The target is a translation elongation factor EFTu/EF1A C-terminal domain-containing protein from Gammaproteobacteria.

Target sequence: MPVEDKWYSIKVEAIVSLLPASESGRVNGITSGYRPNHNFGGPENVEMRMGQITVQNNEWITPGESKPVKIHFIMPDGYVVDLFPGLIWRIQEGGNLVGSGKITKLISSDVPVN

Starting nanobody, numbered sequentially along the chain: QVQLVESGGGLVQAGGSLRLSCAASGYTDSIFVIGWFRQAPGKEREGVAAMFWDGSSSLYADSVKGRFTISRDKGKNTVYLQMDSLKPEDTATYYCAALLKDPDGRLSQQWGQGTQVTVSS

All structures and binding outcomes here come from computation, not measurement.

## Design 1: A50V/M51V/L107F

Binder A50 rests against target W7, binder M51 grazes target M50, and binder L107 lies on target H72 and P112. Mutating all three is predicted to weaken binding greatly, so the starting design stays. No reliable pose emerges. Larger side chains at 50 and 107 may crowd the interface, but no mutation can be singled out.

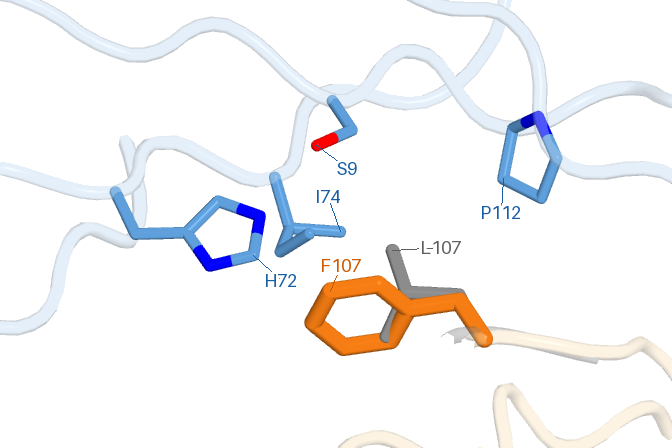
L107F laid onto the earlier pose, with the old side chain gray, the new one orange, and target S9, H72, I74 and P112 blue. Only one of the repeated predictions is pictured each time, with dashes for its possible hydrogen bonds; a bond that most other predictions lack is treated as absent in the text.

## Design 2: S57L/L99M/S108D

Binder L99 sits against target W7, I74 and P112, while the two serines only skim the target, near R35 and V113 respectively. This design is a far poorer predicted binder than the start. It cannot be placed with confidence, and disturbing the nonpolar fit at 99 is only one possible cause.

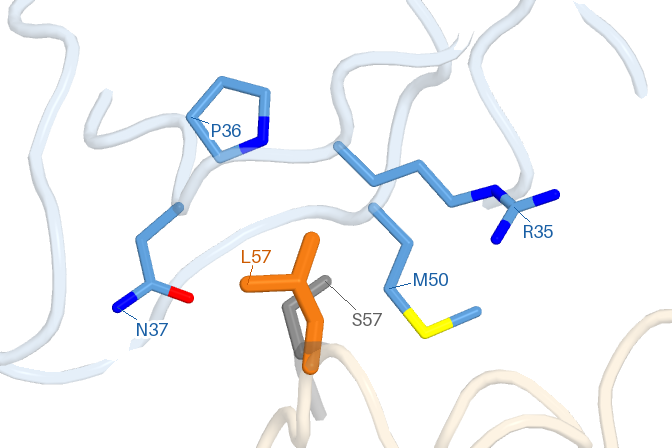
S57L beside target R35, P36, N37 and M50.

## Design 3: K101Q

Binder K101, in CDR3, brushes target Q52 and H72. Predicted affinity is essentially unchanged, and the mutation is not kept. Glutamine still grazes target H72, which suggests that the charge at this peripheral position matters little.

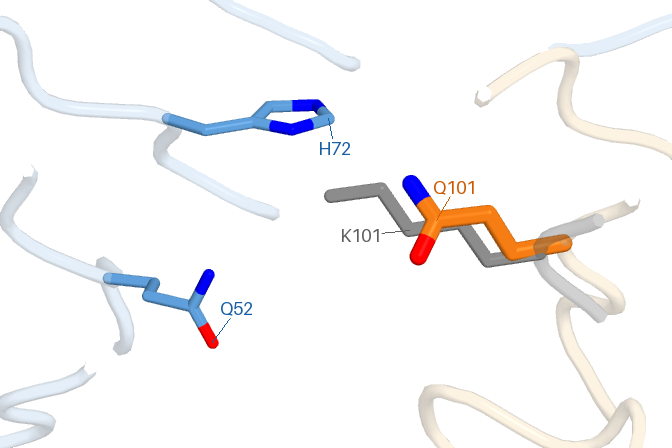
K101Q near target Q52 and H72.

## Design 4: F32R/F52H/L107V

Binder F32 contacts target R35 and I74, binder F52 covers target R35, M50 and G51, and binder L107 meets target H72 and P112. The combination is computed to be highly unfavorable against the start. With no dependable pose, the reason is an inference: three hydrophobic side chains become charged, more polar or shorter, and the new arginine may repel target R35.

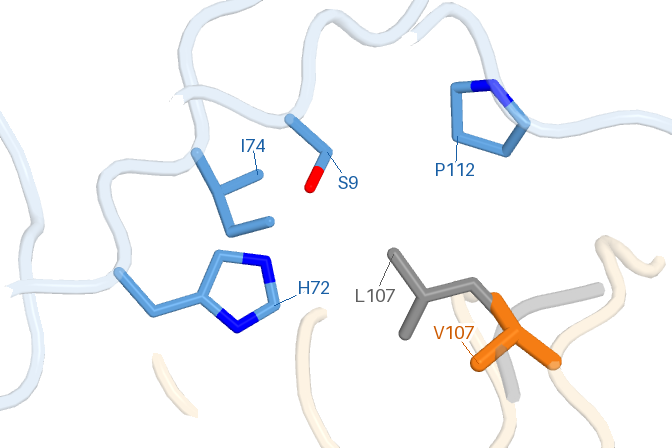
L107V overlaid on the earlier pose, with target S9, H72, I74 and P112.

## Design 5: S57M/L59V/L107N

Binder S57 skims target R35, P36, N37 and M50. Binder L59 lies against target M50 and P76, and binder L107 against target H72 and P112. Predicted affinity decreases sharply from the start. The binder's placement becomes uncertain, perhaps because both leucines give up nonpolar surface.

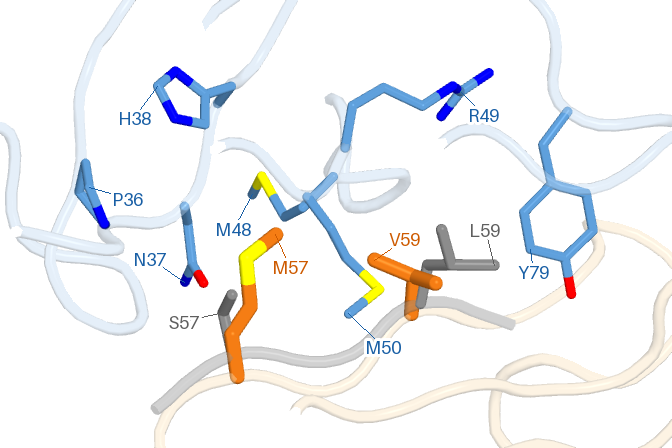
S57M and L59V among target P36, N37, R49, M50 and Y79.

## Design 6: M51D

Binder M51, in CDR2, makes only glancing contact with target M50. Aspartate is predicted to destabilize the starting complex severely. No trustworthy pose results, and so slight a contact does not explain the loss. This position usually faces a nanobody's core, where a charge could distort CDR2.

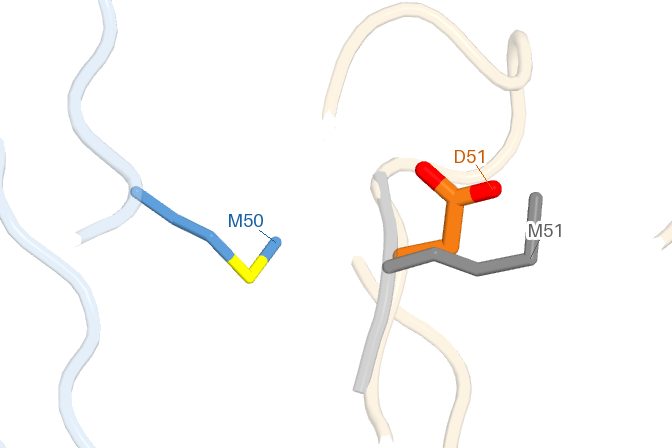
M51D next to target M50.

## Design 7: L99E

Binder L99, in CDR3, nestles among target W7, I74 and P112. Glutamate makes a much poorer predicted binder than the start. The complex has no well-defined arrangement, plausibly because a carboxylate would have to shed water against three nonpolar side chains that cannot balance its charge.

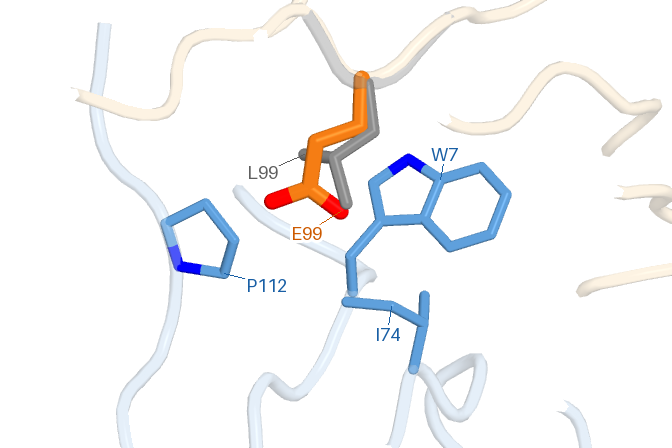
L99E laid onto the earlier pose, with target W7, I74 and P112.

## Design 8: L99D

Aspartate now replaces the same binder leucine facing target W7, I74 and P112. Relative to the start, it is predicted to weaken binding greatly. Again no reliable pose is found. Acids of two lengths fare alike, so the trouble is probably charge and lost hydrophobic contact more than reach.

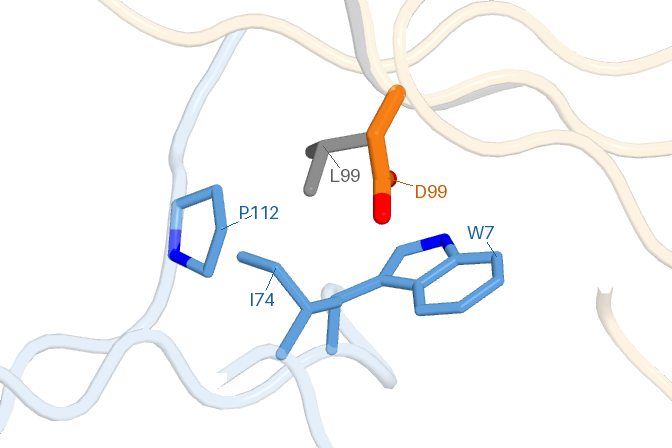
L99D superimposed on the earlier pose, with target W7, I74 and P112.

## Design 9: S108Y

Binder S108 lightly touches V113 and N114 at the target's C-terminus. Tyrosine is predicted to strengthen binding, and this becomes the best design so far. It settles against target V113, while binder L107 gains a backbone-to-backbone hydrogen bond with that valine and binder L59 gains contact with target R49. The benefit may come from closer pairing of CDR3 with the target's tail.

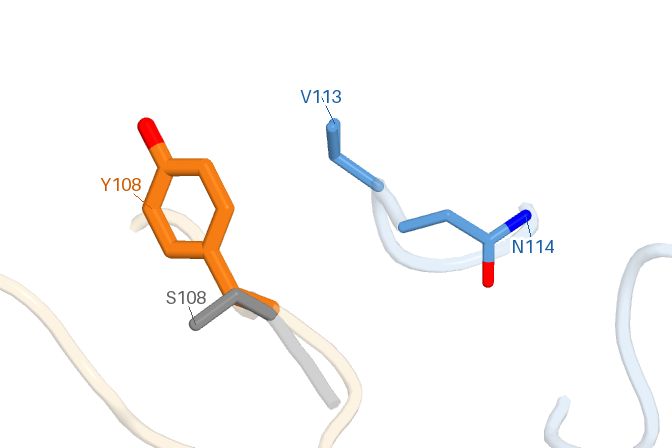
S108Y beside target V113 and N114.

## Design 10: M51S/L59F/D104E

In the S108Y design, binder M51 grazes target M50, binder L59 contacts target R49, M50 and P76, and binder D104 has no lasting target contact. Predicted affinity increases greatly, and all three mutations join S108Y in the best design so far.

Binder F59 spans target M50, P76 and Y79, and binder F52 gains contact with target Q52. Binder S51 remains marginal, and E104 still has no steady partner. An aromatic ring suits a patch of methionine, proline and tyrosine, making L59F a plausible contributor, but no design isolates it.

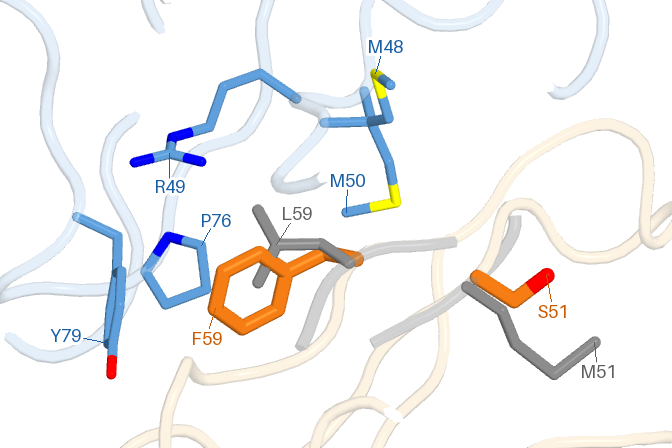
L59F and M51S with target M48, R49, M50, P76 and Y79.

## Design 11: F32L

In design 10, binder F32 of CDR1 rests on target H72 and I74. Leucine is computed to be strongly unfavorable. Of those two contacts it keeps only I74, and binder F52 loses target Q52, although binder E46 gains a hydrogen bond to target Y79. The ring seems necessary to bridge the histidine and isoleucine.

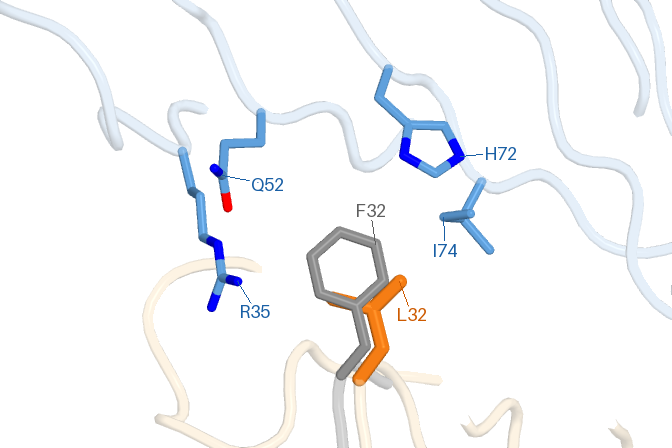
F32L near target R35, Q52, H72 and I74.

## Design 12: S51D/L107M/Y108L

Binder S51 skims target M50. Binder L107 contacts target H72 and P112 and pairs its backbone with target V113, on which binder Y108 rests. The result is a far poorer predicted binder than design 10. These contacts all persist, so they do not explain the drop. Aspartate at 51 is a suspect, given its effect alone in design 6.

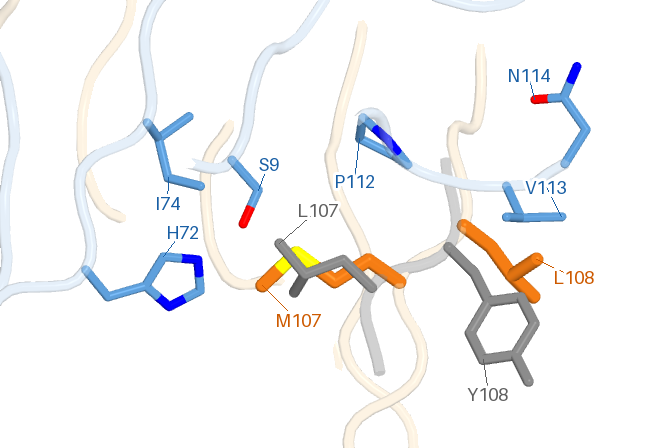
L107M and Y108L with target H72, I74, P112, V113 and N114.

## Design 13: Y108D

Binder Y108 leans on target V113. With aspartate, predicted affinity decreases relative to design 10. The new side chain contacts target N114 instead, and binder L107 and Q109 both lose their backbone hydrogen bonds to target V113. The acid may pull the tail out of alignment with CDR3.

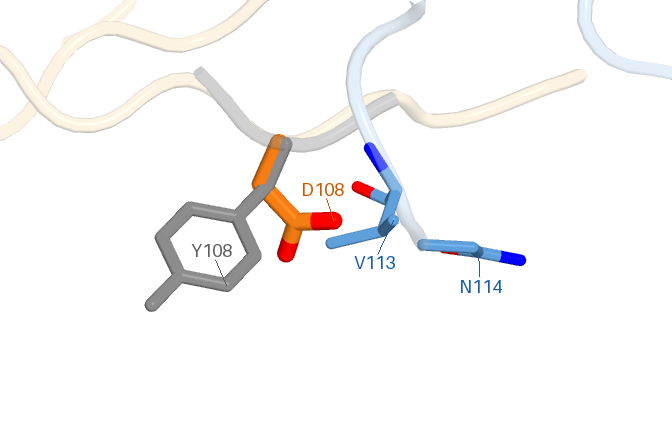
Y108D beside target V113 and N114.

## Design 14: Y108S

This mutation returns binder Y108, which contacts target V113, to the original serine. Predicted binding is about the same, and design 10 remains the best design so far. Serine now also sits against the valine, and the backbone bonds survive. Despite design 9, the ring appears dispensable in this background, perhaps because the tail pairs well without it.

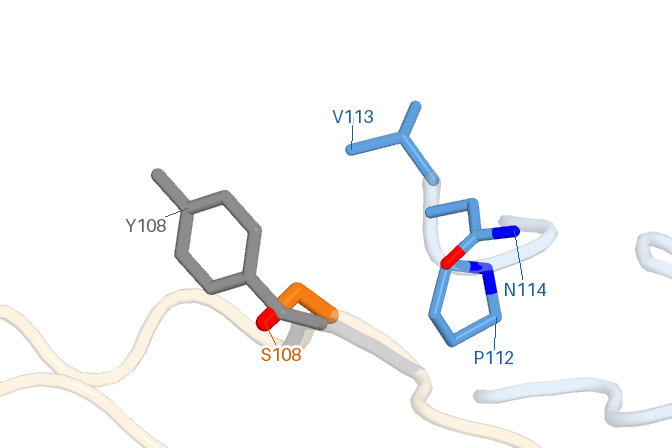
Y108S with target P112, V113 and N114.

## Design 15: F52Q

Binder F52, in CDR2, lies across target R35, M50, G51 and Q52. Glutamine is predicted to destabilize the complex greatly compared with design 10. No convincing pose remains. A flat ring can lie close over glycine and the long side chains around it, a fit that a flexible amide probably cannot reproduce.

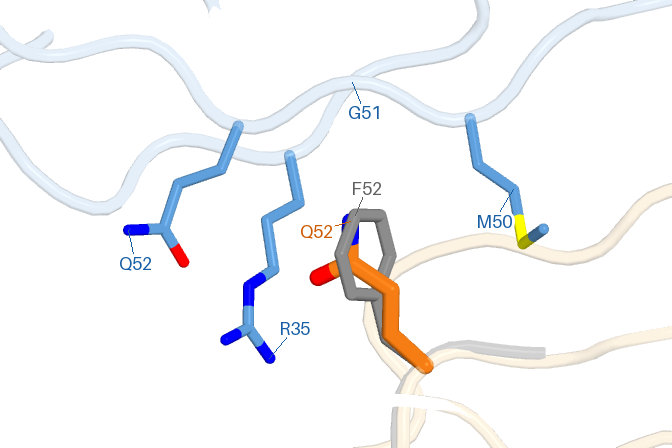
F52Q laid onto the earlier pose, with target R35, M50, G51 and Q52.

## Design 16: V33E/S57R/Q109T

Binder V33 touches target W7, M50 and I74. Binder S57 hydrogen-bonds to the backbone of target R35, and binder Q109 to target P112, V113 and N114. Predicted affinity falls far below that of design 10. The pose is unresolved, and the possible causes cannot be separated: an acid in a nonpolar patch, an arginine near target R35, and a shorter reach at 109.

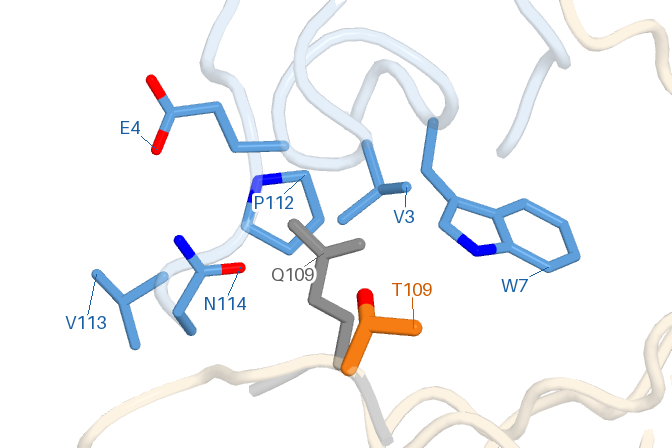
Q109T overlaid on the earlier pose, with target W7, P112, V113 and N114.

## Design 17: S57T/Y108F/Q109E

Binder S57 bonds to the backbone of target R35, and binder Y108 contacts target V113. Binder Q109 hydrogen-bonds to target N114 and the backbones of P112 and V113. Together the mutations are computed to be highly unfavorable against design 10.

Threonine keeps its bond and adds target P36 and N37, and phenylalanine keeps the valine. Glutamate lies against target W7 and P112 but retains only the backbone bond to V113. Binder A97 also loses target W7, and binder L107 loses target H72. Q109E is a likely culprit, though not isolated, since a carboxylate cannot donate hydrogen bonds as an amide does.

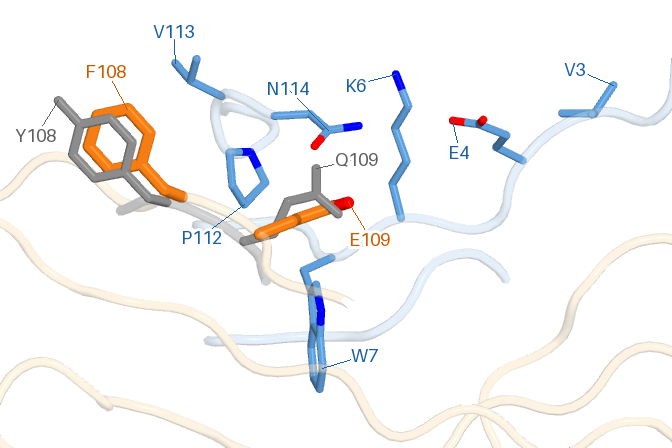
Q109E and Y108F with target W7, P112, V113 and N114.

## Design 18: Q109L

Here only binder Q109 changes, the hydrogen-bonding partner of target P112, V113 and N114. Leucine is predicted to weaken binding greatly relative to design 10. It touches target W7 and keeps the backbone bond to V113, but the other bonds vanish and binder A97 loses target W7. Nonpolar contact apparently cannot replace the amide's bonds.

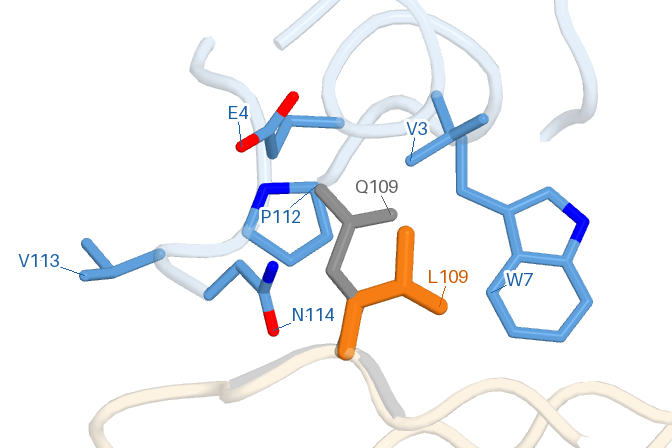
Q109L among target V3, W7, P112, V113 and N114.

## Design 19: F52L/K101R/L107Y

Binder F52 covers target R35, M50, G51 and Q52, binder K101 brushes target H72, and binder L107 engages target H72, P112 and V113. This is a much poorer predicted binder than design 10. It cannot be positioned reliably. Losing the ring at 52 would fit design 15, though tyrosine may also be too bulky at 107.

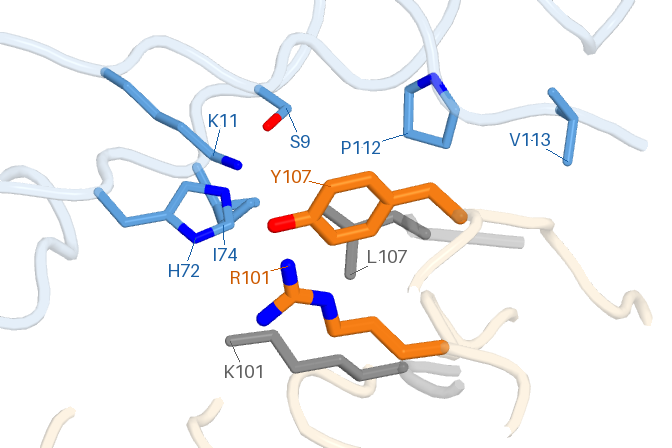
L107Y and K101R laid onto the earlier pose, with target S9, K11, H72, I74, P112 and V113.

## The final design

The best design overall is design 10, carrying M51S/L59F/D104E/S108Y. It is a far better predicted binder than the start, with a confidently modelled interface.

Final sequence: QVQLVESGGGLVQAGGSLRLSCAASGYTDSIFVIGWFRQAPGKEREGVAASFWDGSSSFYADSVKGRFTISRDKGKNTVYLQMDSLKPEDTATYYCAALLKDPEGRLYQQWGQGTQVTVSS

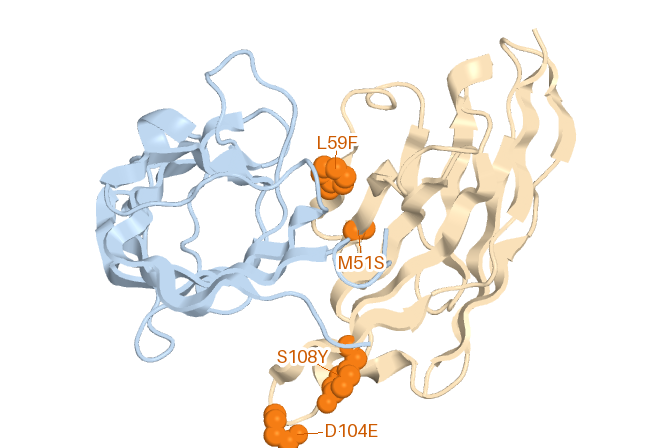
The whole final complex, with the target pale blue, the binder pale orange and the side chains of M51S/L59F/D104E/S108Y as orange spheres.

## What this target wants from a binder

The predictions favor nonpolar cover for target W7, M50, I74 and P112, supplied by binder V33, F37, A50, A97, L99 and L107. Around this center they favor aromatic rings: binder F32 on target H72 and I74, binder F52 over target G51 and its neighbors, and binder F59 on target M50, P76 and Y79. Single mutations support F32, F52 and L99, whereas the evidence for V33, A50, F59 and L107 comes from combinations.

At the edges they favor specific polar contacts. Glutamine at binder 109 hydrogen-bonds to the target's tail, and the backbones of binder 107 and 109 pair with target V113. Target R35 forms a salt bridge with binder D54, which is never varied, and a backbone hydrogen bond with binder S57. There is some freedom at binder 101, which accepts lysine or glutamine, and at 108, which accepts tyrosine or serine in the final background.

The predictions argue against acids at binder 51, 99 and 108, against giving up the rings at 32 and 52, and against replacing the amide at 109.